Biochemist: The target is an ABM domain-containing protein from Alphaproteobacteria, possibly just one domain of it: MYAVVYQFKFPSISEAKVAAGFCSESLGGKISEYDFLGLNILISKNGDLNINVKFEDANSLKKFEGDSEKLFNDLRNSFVFKETKFAGVYAYSFEKEAIATEIKLSGPAYVKNN

The starting minibinder has 65 residues: MKLSKKLKKYNIFFFSDDFDDFFDGDPSYLVIFFYEDDNGKITIEGRVFKTKDEAEEYLKKVLEQ

The predicted pose of the binder on its target:
Amino acid sequence: MYAVVYQFKFPSISEAKVAAGFCSESLGGKISEYDFLGLNILISKNGDLNINVKFEDANSLKKFEGDSEKLFNDLRNSFVFKETKFAGVYAYSFEKEAIATEIKLSGPAYVKNN
Amino acid sequence: MKLSKKLKKYNIFFFSDDFDDFFDGDPSYLVIFFYEDDNGKITIEGRVFKTKDEAEEYLKKVLEQ
């Protein structure tokens, strides 16, 4: 089992919340496309945003890593933050119970062009 | 003559009351706007509100621009 972990530090918790909302929508819509084994998005009181994406195989991870640059470029266009990233192999994993936690959505709405 | 940035889509997110307990009463309703410029560059703007009514009123105000 493999993962890529993204860590961001925003100047405020409000900015981290906005970024978390964007990432939840964008990555949540990609679960089936990239066969995520897991997706965890969490925020801290200090403006941290952490994203952990789990994969069964390394090829799925590499494909996602390559394709995800556009998503994080969109984030960089909108916010100032410090970021780090690493990919790895799980040396150990345990999960007692899987509970889906979702930010409730009103649903995306598109604005028509002029 | 054309605007350099146009609103493409928007969304409202709700953070649970558990976030409020953890964050000492921080606002729980988030409005996000996605803008696209003439070059296809996406930018994101957003605000967080304590109540759903405030978030919806802000959304309405932005959409009327």
């Amino acid at each position: 089992m493999y993962a890529v972990v993204y860590q961001f530090k925003f100047p405020s918790i409000s900015e981290a919340k906005v970024a978390a909302g964007f990432c939840s929508e964008s990555l949540g819509g990609k679960i089936s496309e990239y066969d995520f084994l897991g997706l965890n998005i969490l925020i801290s009181k200090n403006g941290d945003l952490n994203i952990n994406v789990k994969f069964e195989d390394a090829n799925s991870l590499k494909k996602f890593e390559g394709d995800s640059e556009k998503l994080f470029n969109d984030l960089r266009n909108s916010f100032v933050f410090k970021e780090t990233k690493f990919a790895g192999v799980y040396a150990y994993s345990f999960e007692k119970e899987a509970i889906a936690t979702e930010i409730k959505l009103s649903g995306p709405a598109y604005v028509k062009n002029n | 003559m054309k605007l350099s940035k146009k609103l493409k889509k928007y969304n409202i997110f709700f953070f649970s009351d558990d976030f409020d307990d953890f964050f000492d009463g921080d606002p729980s309703y988030l409005v996000i706007f996605f803008y696209e410029d003439d070059n296809g560059k996406i930018t994101i703007e957003g605000r967080v509100f304590k109540t759903k009514d405030e978030a919806e009123e802000y959304l309405k105000k932005v959409l009327e621009q």

What does the site look like?

Structural biologist: It includes the target's helical residues from Ile13 to Glu25 and Lys70 to Ser78, neighboring Phe79, the Ile43 to Lys45 segment, and a loop from Lys104 to Lys112. All structures and outcomes here are computed, not measured.

Biochemist: Round one changes the binder's Gly46 to Pro and Val48 to Leu. What happens?

Structural biologist: It comes out behind in the prediction. Proline could disrupt the third strand, where both sit, but neither version has a reliable placement on the target. The start remains the working design.

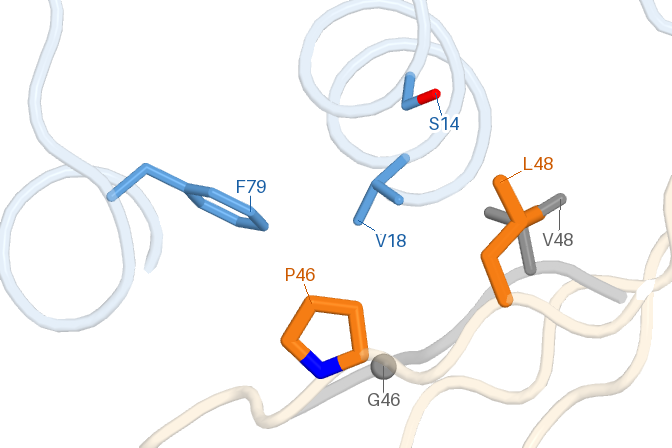
Gly46 to Pro and Val48 to Leu near target Ser14, Val18 and Phe79, with the old binder overlaid on the new pose, old side chains gray, new ones orange and target residues blue. These views use one predicted model apiece and draw its polar contacts as dashes; the text follows the consensus of the predictions, so the two can differ.

Biochemist: Lys9 to Phe and Ile12 to Met, in the first strand?

Structural biologist: The prediction is about level. The binder still has no settled position, and neither substitution stays.

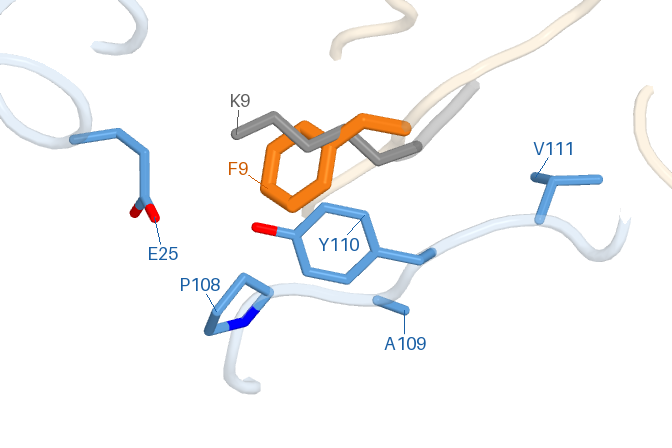
Lys9 to Phe near target Glu25 and Pro108 to Val111.

Biochemist: Lys9 to Arg with Phe15 to Asp?

Structural biologist: Again the modelled interaction hardly changes. No dependable contacts explain this first-strand pair, and it is dropped.

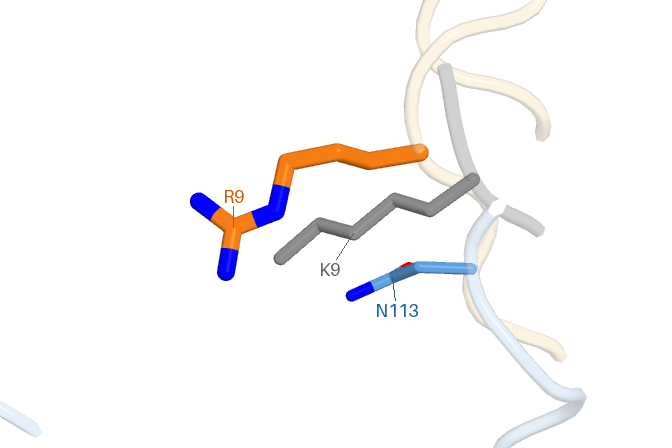
Lys9 to Arg near target Asn113, with the binders overlaid.

Biochemist: Ile12 to Gln, Asp24 to Trp and Gly46 to Leu?

Structural biologist: The modelled interaction gets weaker. Two strands and a loop change together, and without a trustworthy placement the cause is unclear.

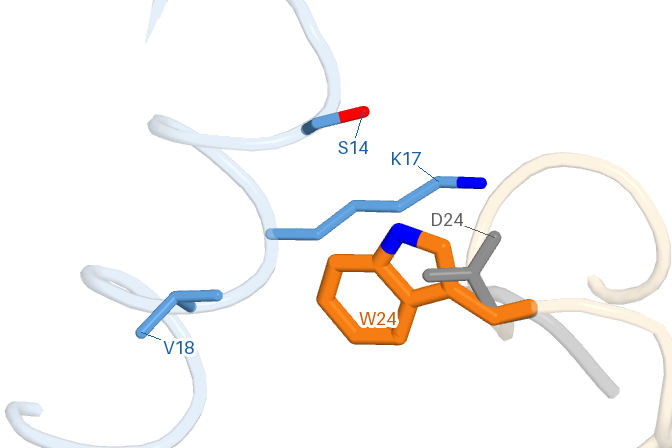
Asp24 to Trp near target Ser14, Lys17 and Val18, with the binders overlaid.

Biochemist: Tyr10 to Val, Phe14 to Glu and Ile44 to Asn?

Structural biologist: That falls behind the start in the prediction. Making hydrophobic strand residues polar may cost packing, though the docking remains uncertain.

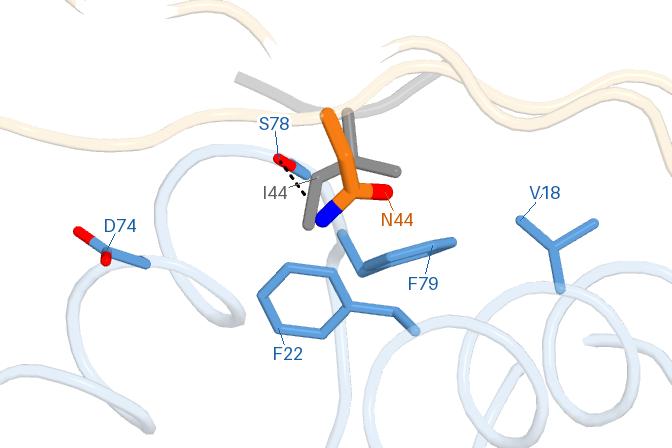
Ile44 to Asn near target Phe22, Ser78 and Phe79.

Biochemist: Lys9 to Phe with Asn11 to Ile?

Structural biologist: The prediction is roughly tied. A greasier first strand still finds no definite position, so the start stays.

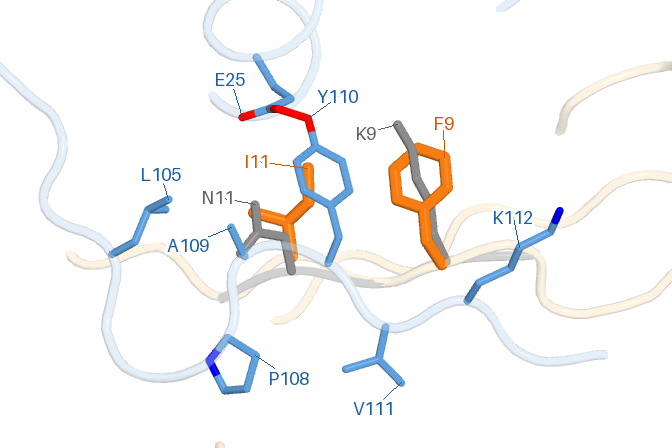
Lys9 to Phe and Asn11 to Ile near target Glu25 and Pro108 to Lys112.

Biochemist: Phe13 to His, Pro27 to Gly and Leu30 to Ala?

Structural biologist: This comes out ahead in the prediction and becomes the working design, now with a defined placement. His13, in the first strand, rests on target Gly21, while the backbone of loop residue Gly27 hydrogen-bonds to target Lys17. Ala30, in the second strand, makes no consistent contact. Glycine may free the loop to reach the target, but no substitution can be credited alone.

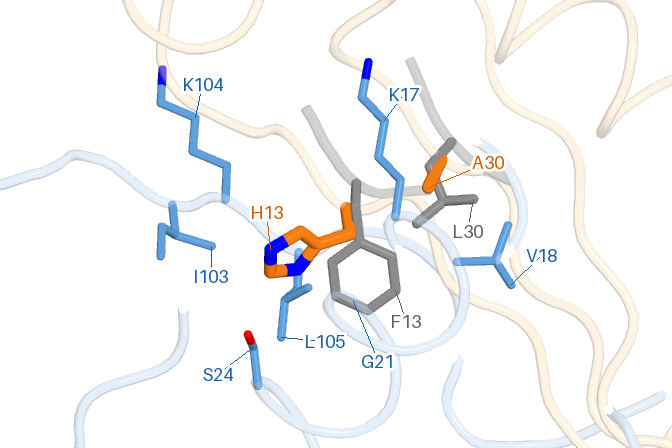
Phe13 to His and Leu30 to Ala near target Lys17, Gly21 and Ser24.

Biochemist: Asn11 to Phe and Gly25 to Asp?

Structural biologist: The modelled interaction gets stronger, and both carry forward. Asn11 lies against target Glu25; Phe11 also reaches target Gly21 and Val111. Glycine leaves a helix surface open, which plausibly suits a flat ring. Loop residue Asp25 only grazes target Ile13, and binder Thr43 loosens from target Asn77.

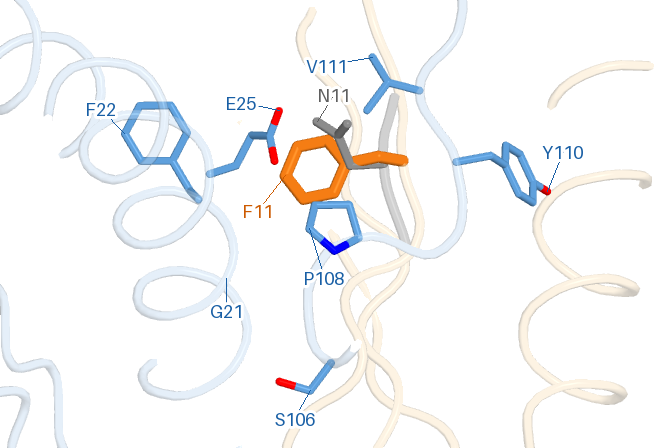
Asn11 to Phe near target Gly21, Glu25 and Val111.

Biochemist: Ile12 to Lys, Phe14 to Thr and Thr43 to Asn?

Structural biologist: They come out behind in the prediction. Positions 12 and 14 lose backbone hydrogen bonds to target Ala109 and Gly107, respectively, and binder residues 10, 12 and 59 stop covering target Tyr110. Position 43 brushes the target either way, so the likelier cost is the first strand separating from the target loop.

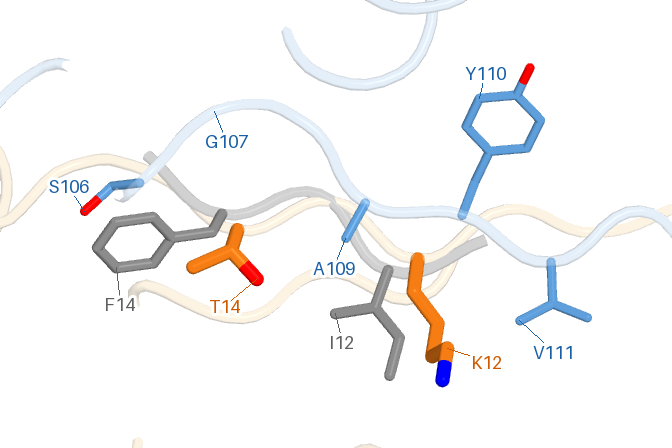
Ile12 to Lys and Phe14 to Thr near target Gly107, Ala109 and Tyr110.

Biochemist: Phe11 to Val, Phe23 to Ile and Ile44 to Arg?

Structural biologist: The modelled interaction gets far weaker, and the placement becomes unreliable. Ile44 ordinarily nestles among target Phe22, Asp74, Leu75, Ser78 and Phe79, its backbone hydrogen-bonded to Ser78. Arginine probably suits that largely oily patch poorly, although two contacting rings disappear in the same round.

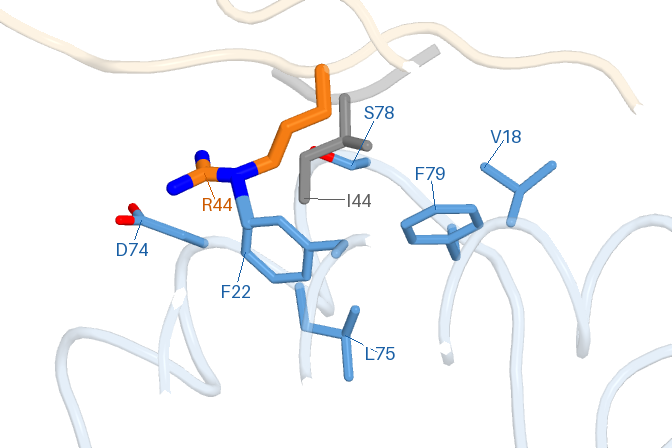
Ile44 to Arg near target Phe22, Leu75 and Phe79.

Biochemist: His13 to Trp, Asp25 to Glu and Gly46 to Val?

Structural biologist: This lands far behind in the prediction, with no clear docking. Beforehand, His13 meets target Gly21 and Gly107, while Asp25 and Gly46 skim target Ile13 and Val18. All three grow, so crowding is plausible.

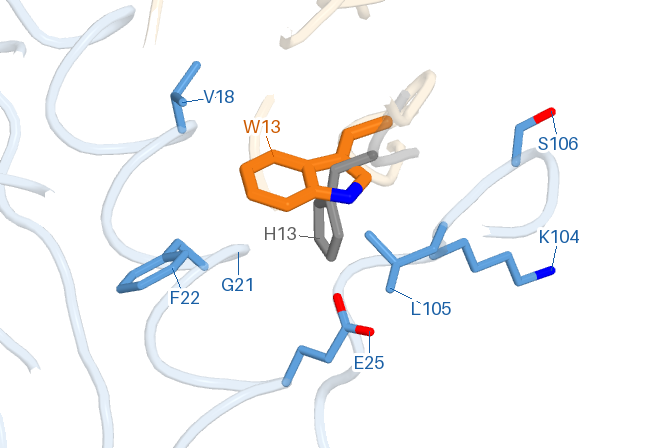
His13 to Trp near target Gly21, Glu25 and Leu105.

Biochemist: Phe11 to Lys with His13 to Ile?

Structural biologist: The modelled interaction weakens. Lys11 gains a salt bridge to target Glu25, Ile13 meets target Gly21 and Leu105, and binder Phe14 pairs with target Lys104. However, Phe11's contacts with target Gly21 and Val111 vanish, as does binder Leu59's with target Tyr110. That packing may be worth more than the charge pair.

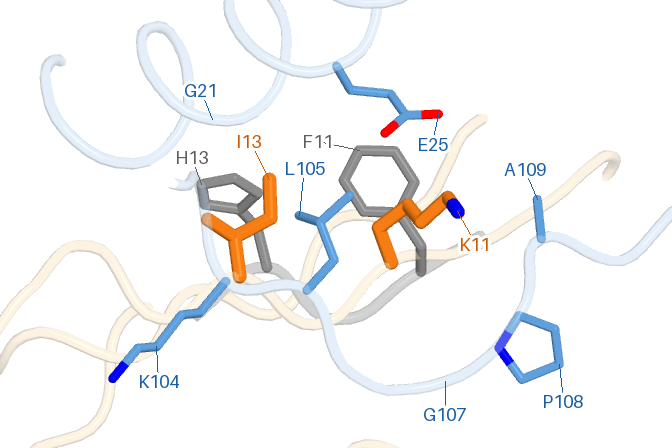
Phe11 to Lys and His13 to Ile near target Gly21, Glu25 and Leu105.

Biochemist: His13 back to Phe, and Phe23 to Leu?

Structural biologist: The pair comes out far ahead in the prediction and joins the working design. Phe13 keeps target Gly21 and Gly107 and adds Ser24, Ser106 and Pro108. Loop residue Leu23 retains target Ile13, Ile43 and Ser44 but releases Lys17 and Lys45. Binder Phe15 replaces Phe19 against target Ile43, and Asp25 settles onto target Ile13. The hydrophobic fit seems better, though either substitution could be responsible.

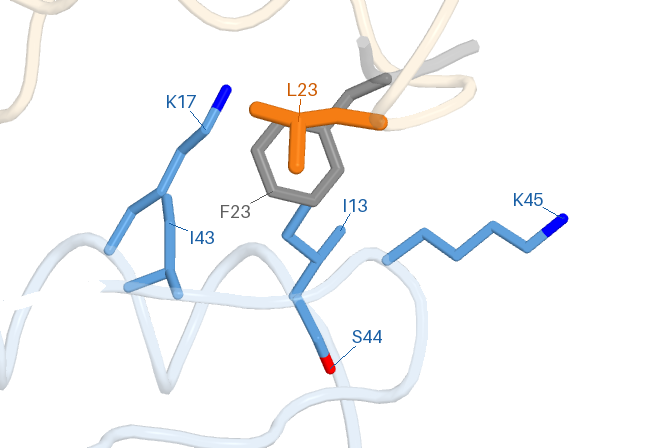
Phe23 to Leu near target Ile13, Lys17 and Ile43 to Lys45.

Biochemist: Met1 to Asn, Lys8 to Ile and Phe34 to Val?

Structural biologist: The modelled interaction strengthens, so all three stay. Position 1 has no lasting contact, and position 8 trades a backbone hydrogen bond with target Asn114 for a glancing touch on Lys112. Val34, in the second strand, still meets target Phe22, while binder Ile42 gains a backbone hydrogen bond to target Asn77. The smaller valine may let the neighboring strand approach.

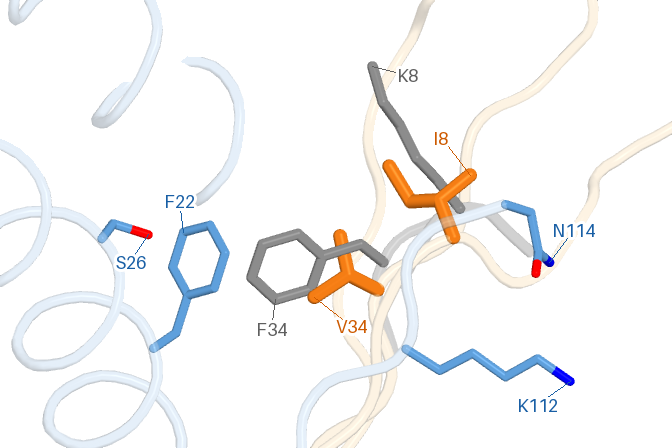
Phe34 to Val and Lys8 to Ile near target Phe22, Lys112 and Asn114.

Biochemist: Phe13 to Val and Val48 to Thr?

Structural biologist: The prediction is essentially unchanged, and neither is kept. Val13 still covers target Gly21, exchanging Ser24 for Ile103 and Leu105. Thr48, shaped like valine, stays against target Ser14 and Lys17 and adds a hydrogen bond to Ser14. Extra first-strand contacts with the target loop bring no net gain.

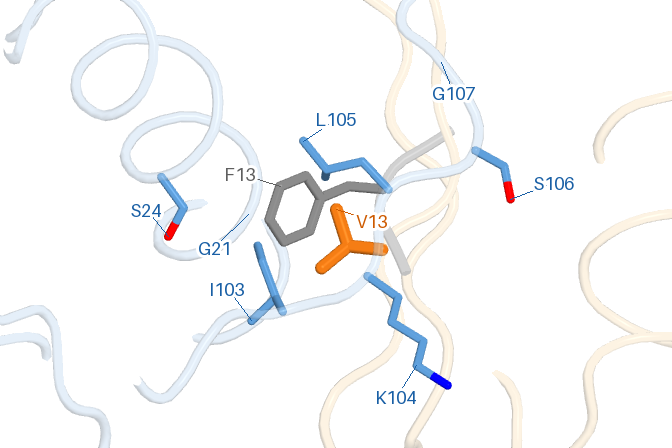
Phe13 to Val near target Gly21, Ser24, Ile103 and Leu105.

Biochemist: Ile12 to Met and Asp25 to Met?

Structural biologist: The modelled interaction gets much weaker. Where Ile12 only skims the target loop, Met12 lies against its Ala109 and Tyr110, with backbone hydrogen bonds to both. But Met25 loses aspartate's salt bridge to target Lys17 and its contact with Ile13. That loss may dominate, though it isn't isolated.

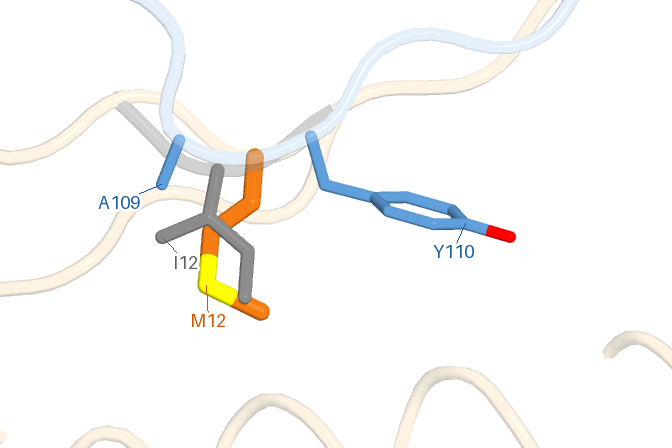
Ile12 to Met near target Ala109 and Tyr110.

Biochemist: Ser16 to Glu and Ile32 to Val?

Structural biologist: It trails the working design in the prediction. Ile32, in the second strand, presses on target Val18 and Gly21, whereas the shorter valine scarcely reaches Val18 and Phe22. Loop residue 16 gains only a faint touch on target Leu105, and binder Asp26 a hydrogen bond to target Ser14. Looser helix packing is the likely cost.

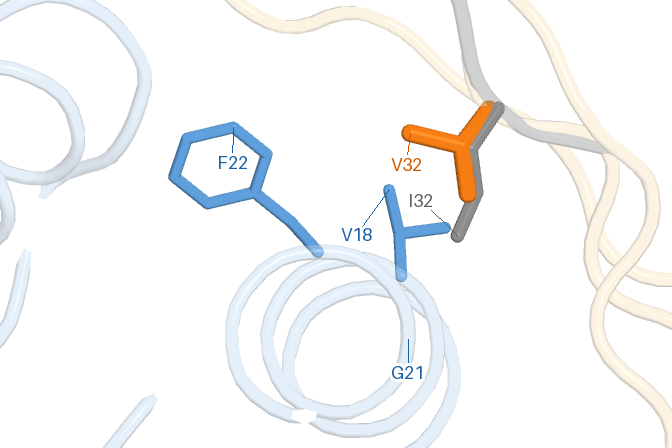
Ile32 to Val near target Val18, Gly21 and Phe22.

Biochemist: Which design is best overall?

Structural biologist: The one from round fourteen, far ahead of the start in the prediction and with a confidently modelled interface: NKLSKKLIKYFIFFFSDDFDDFLDDDGSYAVIFVYEDDNGKITIEGRVFKTKDEAEEYLKKVLEQ

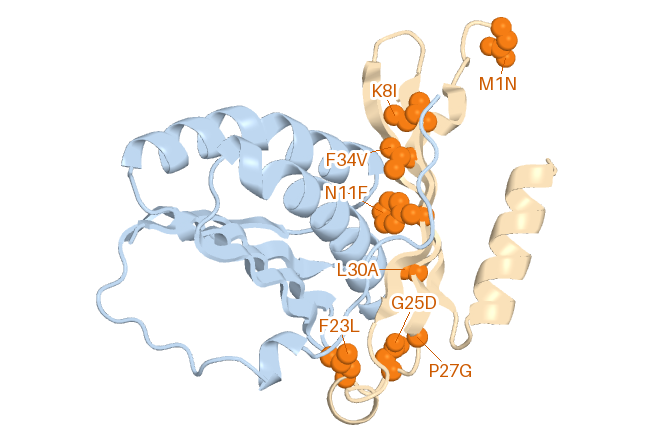
The final complex, with the target pale blue, the binder pale orange and side chains that differ from the start as orange spheres.

Biochemist: So what does this target want from a binder?

Structural biologist: The predictions favor a hydrophobic sheet face against its helices: binder Phe11, Phe13 and Ile32 around target Gly21, Val34 on target Phe22, and Ile44 beside target Leu75 and Phe79. Binder Phe15 and Leu23 cover target Ile43. Around these, binder Lys9 and Asp25 form salt bridges with target Glu25 and Lys17, and the backbones of Gly27, Ile42 and Ile44 hydrogen-bond to target Lys17, Asn77 and Ser78, respectively. Valine at 13 with threonine at 48 is tolerated.

Because substitutions come in groups, the warnings are inferences: avoid polar residues at binder position 44, larger ones at 46, shortening Ile32, or giving up Phe11 or Asp25. Extra backbone bonds to the target loop do not by themselves ensure a stronger predicted interaction.